Client: The target is the HK97 gp10 family phage protein from Actinomycetota, possibly one domain of it: MERAAVDIDLLAASLRADSSDAGTFVEGLARKLEDLLPGRVKVQRSRSGMFGPKVVRKIAVEAGGQRLELQRTEGNAVETKLARVSGGIVLKSEPVTTDVWLSTLGQVLQAEAERSEQIRQALERLLLN

The starting minibinder is: MDELVRLYVRLFLLILLRDIYRSRVRRRREGGGEEEEEALREIYEAIEDTYRRMRRIVYRRLA

Co-folded model of the target and the binder:
């Protein structure tokens, strides 16, 4: 318990501390989630100018009866929200702290990997290569 | 609850954290940053510990 909380606390603090840290996290997270949960992840990317690189601006994940949203703000921070999904309808999104969002993401990934051999194997490939 | 799956998720989060701290250490190499280097070493140790725990579970299931 304490170790898991420490990992999440460090991630949350890192996302609050520096625009470069938020960028590194968001880019890595988007790639990994697209691999793990194909068809359940929407990643919005945009360019800085017409010829700039595309960067991730928003990640949305629908799993476990929830929609988990993360987006970058103009202030170099991230904004994290959760919404419940009931009967295919996304209910009101509520802002949550980054710590809560990361913990919820971990719980969702664990539940999905426990129910789906395909997702479990994708996690294994991603982490053990 | 599957302990192996829990460890996979922990490893997923640790790898994201590692990438942040690797980037920080690169940025601060010329100006110091011993605390970030120590944190990065602790993250690598946690990753290795997670791998060891996963290997023990796999070997136990094969036995």
């Amino acid at each position: 318990m304490e170790r898991a909380a420490v990992d999440i606390d460090l991630l949350a603090a890192s996302l609050r501390a520096d625009s470069s840290d938020a960028g590194t996290f968001v880019e890595g997270l988007a790639r990994k989630l697209e691999d793990l949960l194909p068809g359940r992840v929407k990643v919005q990317r945009s360019r800085s100018g017409m010829f700039g690189p595309k960067v991730v601006r928003k990640i949305a994940v629908e799993a476990g009866g929830q929609r988990l949203e993360l987006q970058r703000t103009e202030g170099n921070a991230v904004e994290t929200k959760l919404a419940r999904v009931s009967g295919g309808i996304v209910l009101k999104s509520e802002p949550v702290t980054t710590d809560v969002w990361l913990s919820t993401l971990g719980q969702v990934l664990q539940a999905e990997a426990e129910r789906s051999e395909q997702i479990r194997q994708a996690l294994e490939r991603l982490l053990l290569n | 609850m599957d302990e192996l799956v829990r460890l996979y998720v922990r490893l997923f989060l640790l790898i994201l954290l590692r990438d942040i701290y690797r980037s920080r250490v690169r940025r601060r190499r010329e100006g110091g940053g011993e605390e970030e280097e120590e944190a990065l070493r602790e993250i690598y140790e946690a990753i290795e510990d997670t791998y060891r725990r996963m290997r023990r579970i796999v070997y136990r299931r094969l036995a």

Consultant: Every structure and effect on binding here is computed, a model's judgment of the interface rather than a measurement.

Client: The first variant is L13Y/D19T. In the binder's first helix, L13 grazes target I8 and L11, and D19 grazes target T24 and K32. What happens?

Consultant: The pair is expected to hurt badly, and the model cannot place the binder reliably. Such light contacts don't explain the loss, and either swap could be responsible.

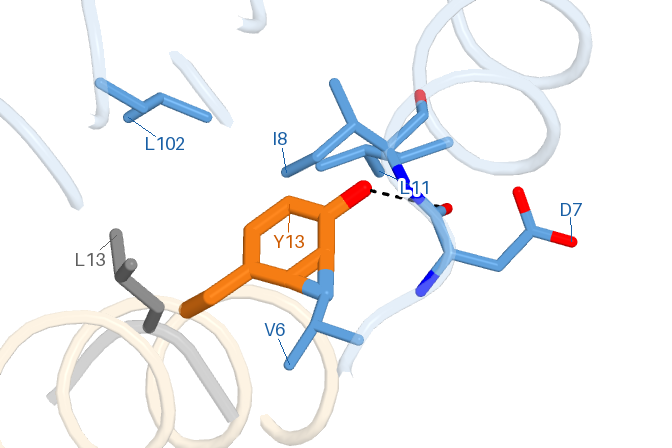
L13Y near target I8, L11 and L102, with the old side chain gray, the new one orange and target residues blue. Dashes in these pictures mark polar contacts in a single prediction; the text counts only contacts that most of the models share.

Client: What about L16T/R24S? L16 rests against target F25, G28, L29 and K32, while R24 hydrogen-bonds to target S14 and forms a salt bridge with D21.

Consultant: The calculation strongly disfavors it, leaving the binding position uncertain. Hydrophobic bulk and a positive charge disappear together, and either might matter.

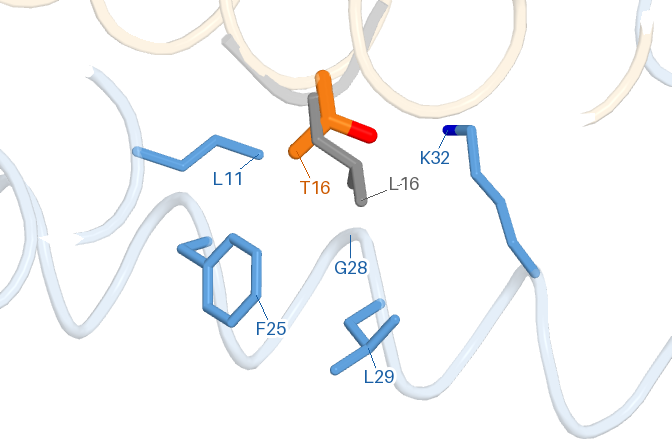
L16T, overlaid on the earlier pose, with target F25, G28, L29 and K32.

Client: And L16N alone, at that same patch around target F25 and L29?

Consultant: It is predicted to be deleterious, again without a dependable pose. A polar amide probably suits this greasy surface less well than leucine.

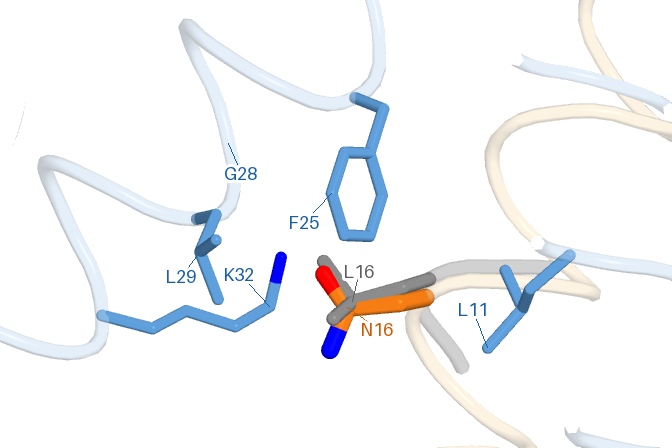
L16N beside target F25, G28, L29 and K32.

Client: Y21D changes a tyrosine that only brushes target L10 and S14.

Consultant: It is expected to hurt greatly, and no convincing complex emerges. The contacts offer little explanation, though aspartate is poor at forming helices and might unsettle the binder itself.

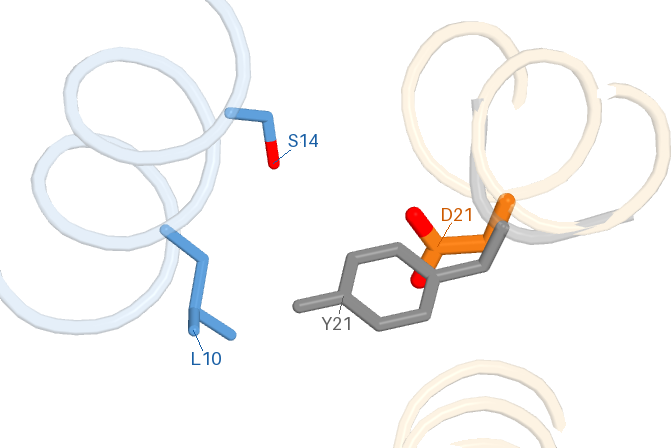
Y21D, overlaid on the earlier pose, with target L10 and S14.

Client: How does I15Q fare? I15 makes marginal contact with target K32 and L127.

Consultant: It is favored by the calculation and becomes the running best. Q15 lies against K32 and hydrogen-bonds to it, likely giving the lysine a partner that isoleucine cannot provide. Binder F12 also gains target L33, although binder Y8 loses its hydrogen bond to target E124.

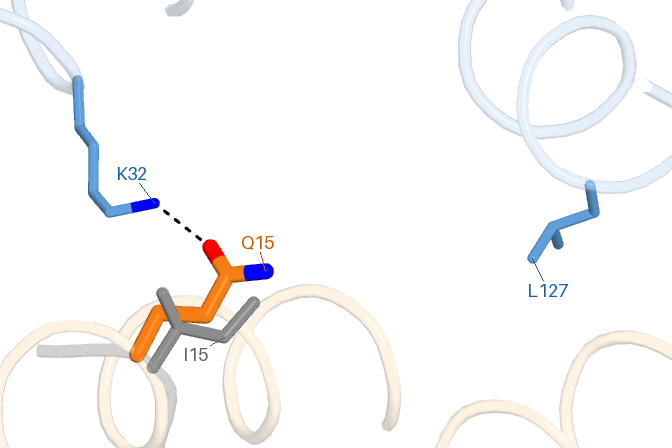
I15Q with target K32 and L127.

Client: On that background, take S23H. The serine just reaches target T24.

Consultant: This is predicted to be deleterious. Histidine only skims target S20, D21 and T24, apparently adding bulk without a useful interaction.

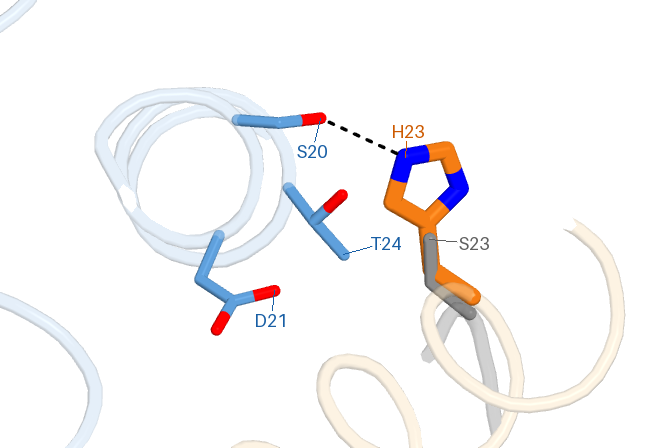
S23H near target S20, D21 and T24.

Client: What of R27A, where the arginine forms salt bridges with target D18 and D21?

Consultant: It is expected to hurt severely, with the binder's placement now in doubt. Alanine cannot pair with those aspartates, which suggests the positive charge anchors this end of the helix.

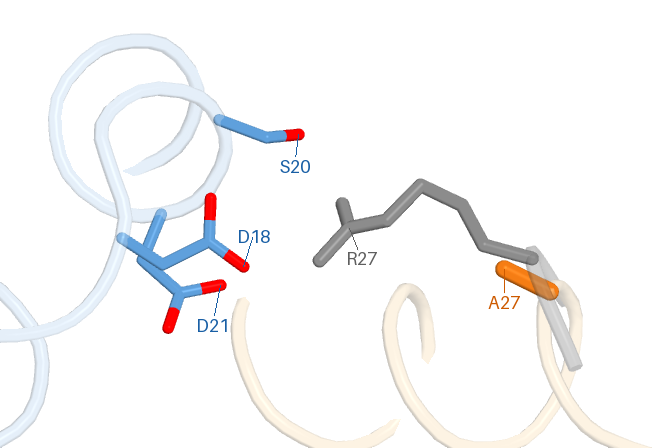
R27A facing target D18, S20 and D21.

Client: Consider L16W/D19M. L16 covers the target's F25 and L29 patch, and D19 lightly meets target T24.

Consultant: The pair is strongly disfavored by the calculation and yields no trustworthy pose. Tryptophan may be too large here, but methionine's effect cannot be separated. Taken together, the position 16 variants suggest a need for both leucine's size and its hydrophobicity.

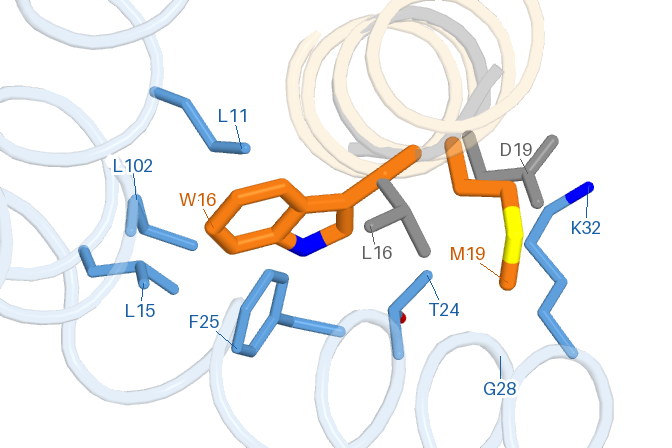
L16W/D19M, overlaid on the earlier pose, with target T24, F25, G28 and K32.

Client: And M1F/R61E? M1, at the binder's tip, grazes target R120, and R61, in the second helix, forms a salt bridge with target E124.

Consultant: This is predicted to be highly deleterious, and the model settles on no clear arrangement. The charge reversal could repel E124, though the phenylalanine may contribute too.

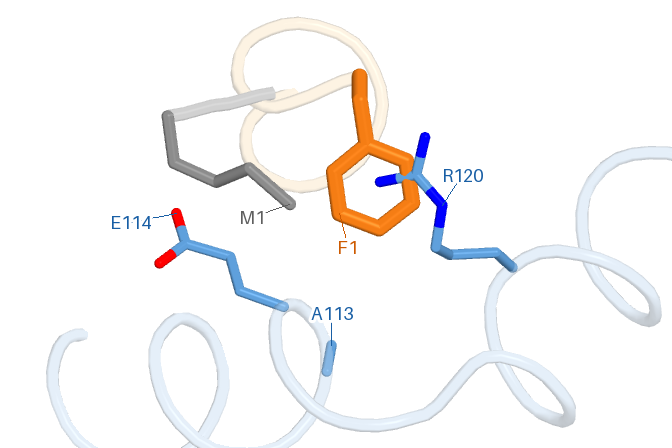
M1F, overlaid on the earlier pose, with target A113, E114 and R120.

Client: I20V alters a residue nestled against target S14, D21 and F25.

Consultant: It is expected to help, so it joins Q15 in the running best. Valine keeps D21 and F25 and trades S14 for T24, while binder Y8 regains its hydrogen bond to target E124. The shorter side chain may let the helix settle more comfortably.

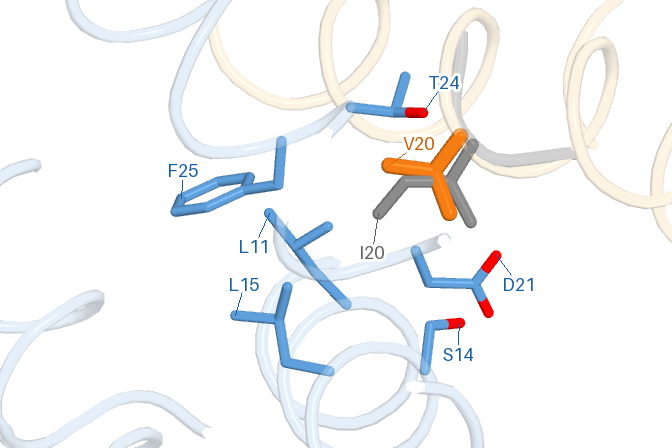
I20V among target S14, D21, T24 and F25.

Client: What does S23H do now that S23 sits against target T24 and hydrogen-bonds to it?

Consultant: The calculation disfavors it heavily. Histidine loses that bond and makes only glancing contact with target S20, D21 and T24. Both backgrounds point to limited room, and the lost bond may explain the larger penalty here.

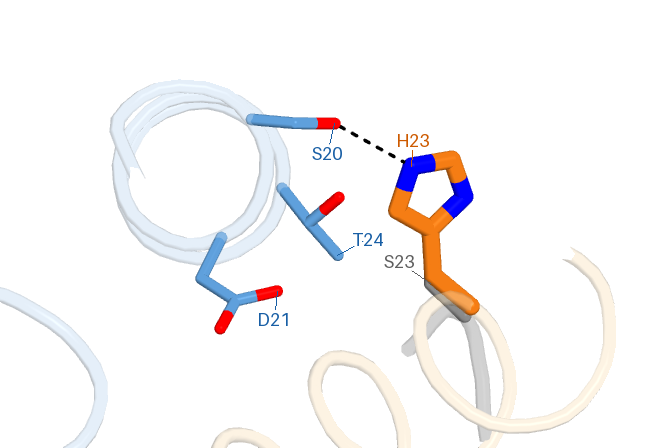
S23H with target S20, D21 and T24.

Client: Take R10K/V20F. R10 forms a salt bridge with target D7 and lies near the like-charged R3, while V20 touches target D21, T24 and F25.

Consultant: The pair is expected to hurt a great deal, and the pose becomes unreliable. Lysine preserves the charge, so crowding by phenylalanine seems likelier, but neither swap is tested alone.

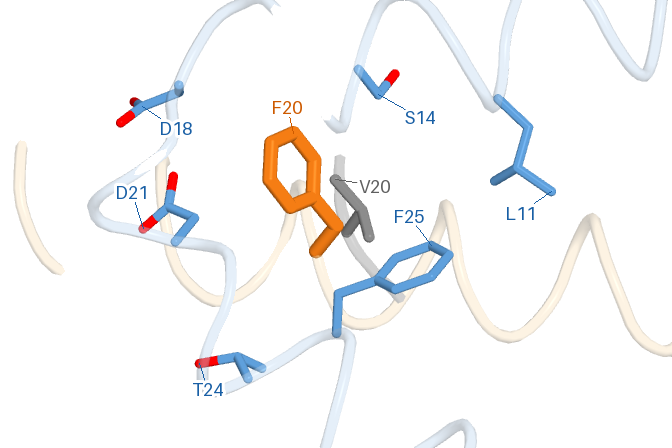
V20F amid target S14, D21, T24 and F25.

Client: How about L14S, where leucine leans on target D7?

Consultant: It is predicted to be deleterious. Serine gains a hydrogen bond to D7, but binder Y51 and M54, in the second helix, lose target L128. Leucine may help hold the binder's shape, something an exposed hydrogen bond would hardly make up for.

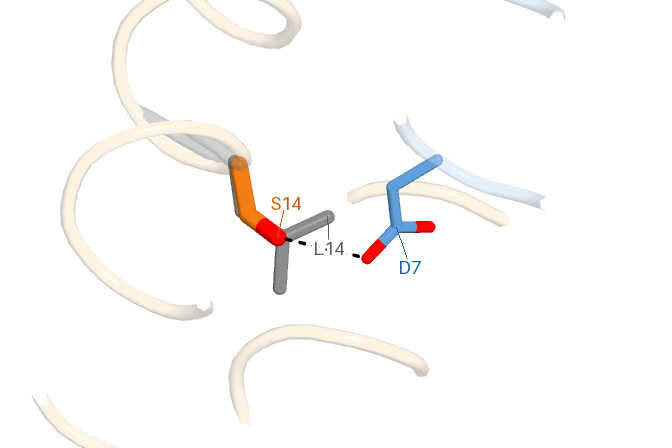
L14S beside target D7.

Client: Y8L replaces a tyrosine that contacts target L123, E124 and L127 and hydrogen-bonds to E124.

Consultant: This swap is favored by the calculation and enters the running best. Leucine gives up the hydrogen bond but keeps those neighbors and adds L128, while binder D2 gains a salt bridge with target R120. Fitting among the target's leucines appears to matter more than the hydroxyl.

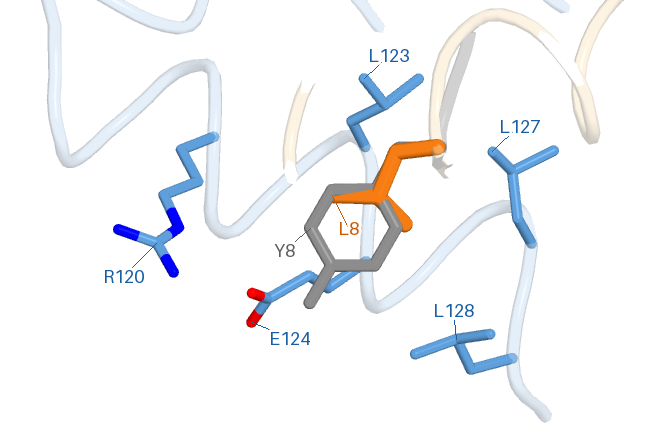
Y8L with target L123, E124, L127 and L128.

Client: What about V5Y? V5 sits against target Q110, A113 and E114.

Consultant: It is expected to hurt. Tyrosine also reaches target R120, but binder D2 loses its salt bridge there, and binder L8 and F12 lose target L128 and L33, respectively. The ring may wedge the helix away.

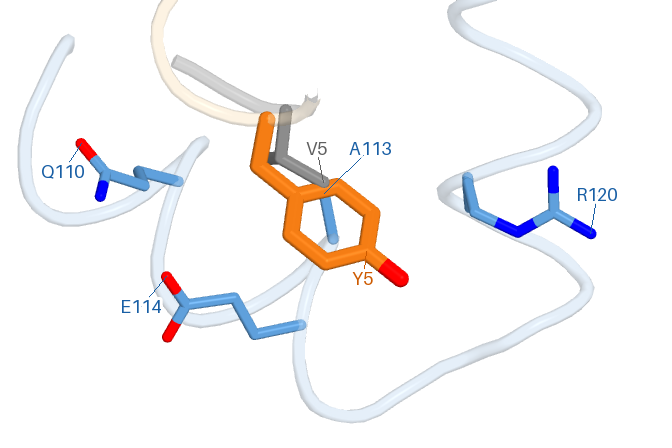
V5Y near target Q110, A113, E114 and R120.

Client: And L13F/G31R? L13 contacts target L11, and G31, in a binder loop, has no lasting target contact.

Consultant: The pair is predicted to be beneficial, and both swaps pass into the running best. F13 spans target L11, L102, L105 and G106, while R31 still has no steady partner. Filling that hydrophobic pocket is the likely gain, though neither swap is isolated. The contrast with L13Y/D19T could reflect a buried hydroxyl, D19T or the different background.

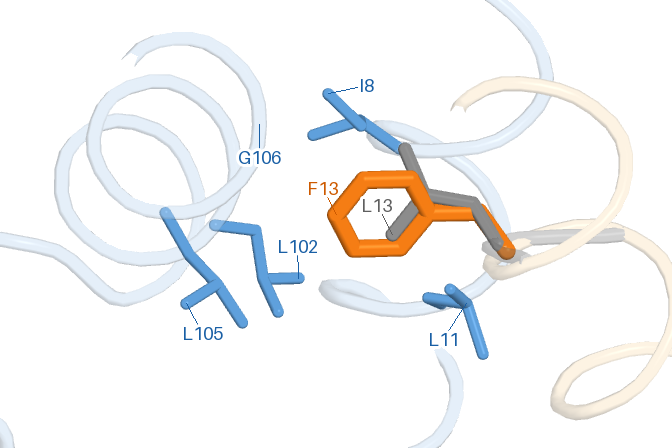
L13F with target L11, L102, L105 and G106.

Client: What of V5I, with V5 now touching target Q110, A113, E114 and R120?

Consultant: It is predicted to be neutral, so valine stays. Isoleucine meets the same residues, and binder D2 loses a backbone hydrogen bond to target E114. The site seems to tolerate modest growth without rewarding it.

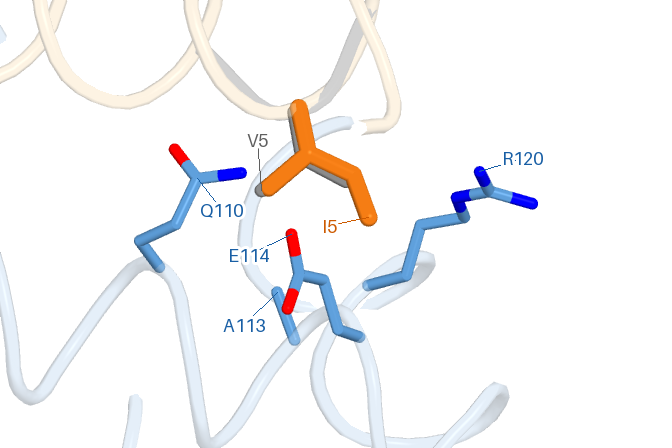
V5I against target Q110, A113, E114 and R120.

Client: Which design comes out best overall?

Consultant: The one carrying Y8L/L13F/I15Q/I20V/G31R, which the calculation favors by a wide margin over the start, with a confidently modelled interface: MDELVRLLVRLFFLQLLRDVYRSRVRRRRERGGEEEEEALREIYEAIEDTYRRMRRIVYRRLA

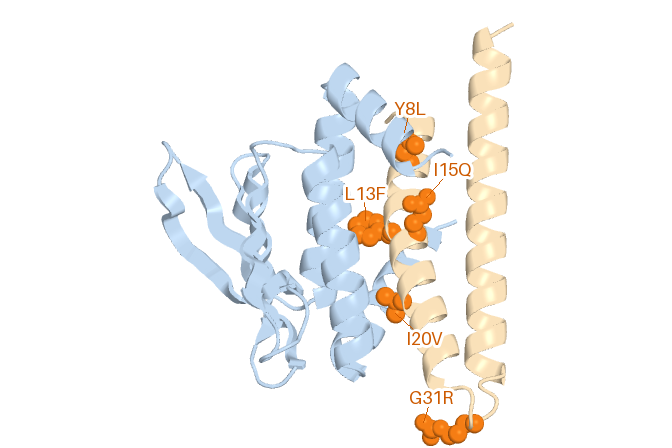
The final complex, with the target pale blue, the binder pale orange and the changed side chains as orange spheres.

Client: So what does this target want from a binder?

Consultant: The predictions favor a helix with a well-fitted hydrophobic face. Binder L8 meets target L123 and L127, V9 meets L109, F12 meets L29 and L33, F13 reaches L102 and L105, L16 covers F25 and L29, and L17 meets L10 and L11. Positions 5 and 20 do best with compact aliphatic side chains, and the second helix adds Y51 and M54 against target L128.

Around that core, they favor matched polar partners: binder Q15 for target K32, R27 for D18 and D21, and, on contact evidence, R24 for D21, R10 for D7 and D2 for R120. They argue against polar replacements at binder positions 14 and 16, aspartate at 21, removing the charge at 27, and rings at 5 and 23. Large aromatics at 16 and 20 also look risky, although that evidence comes only from paired swaps.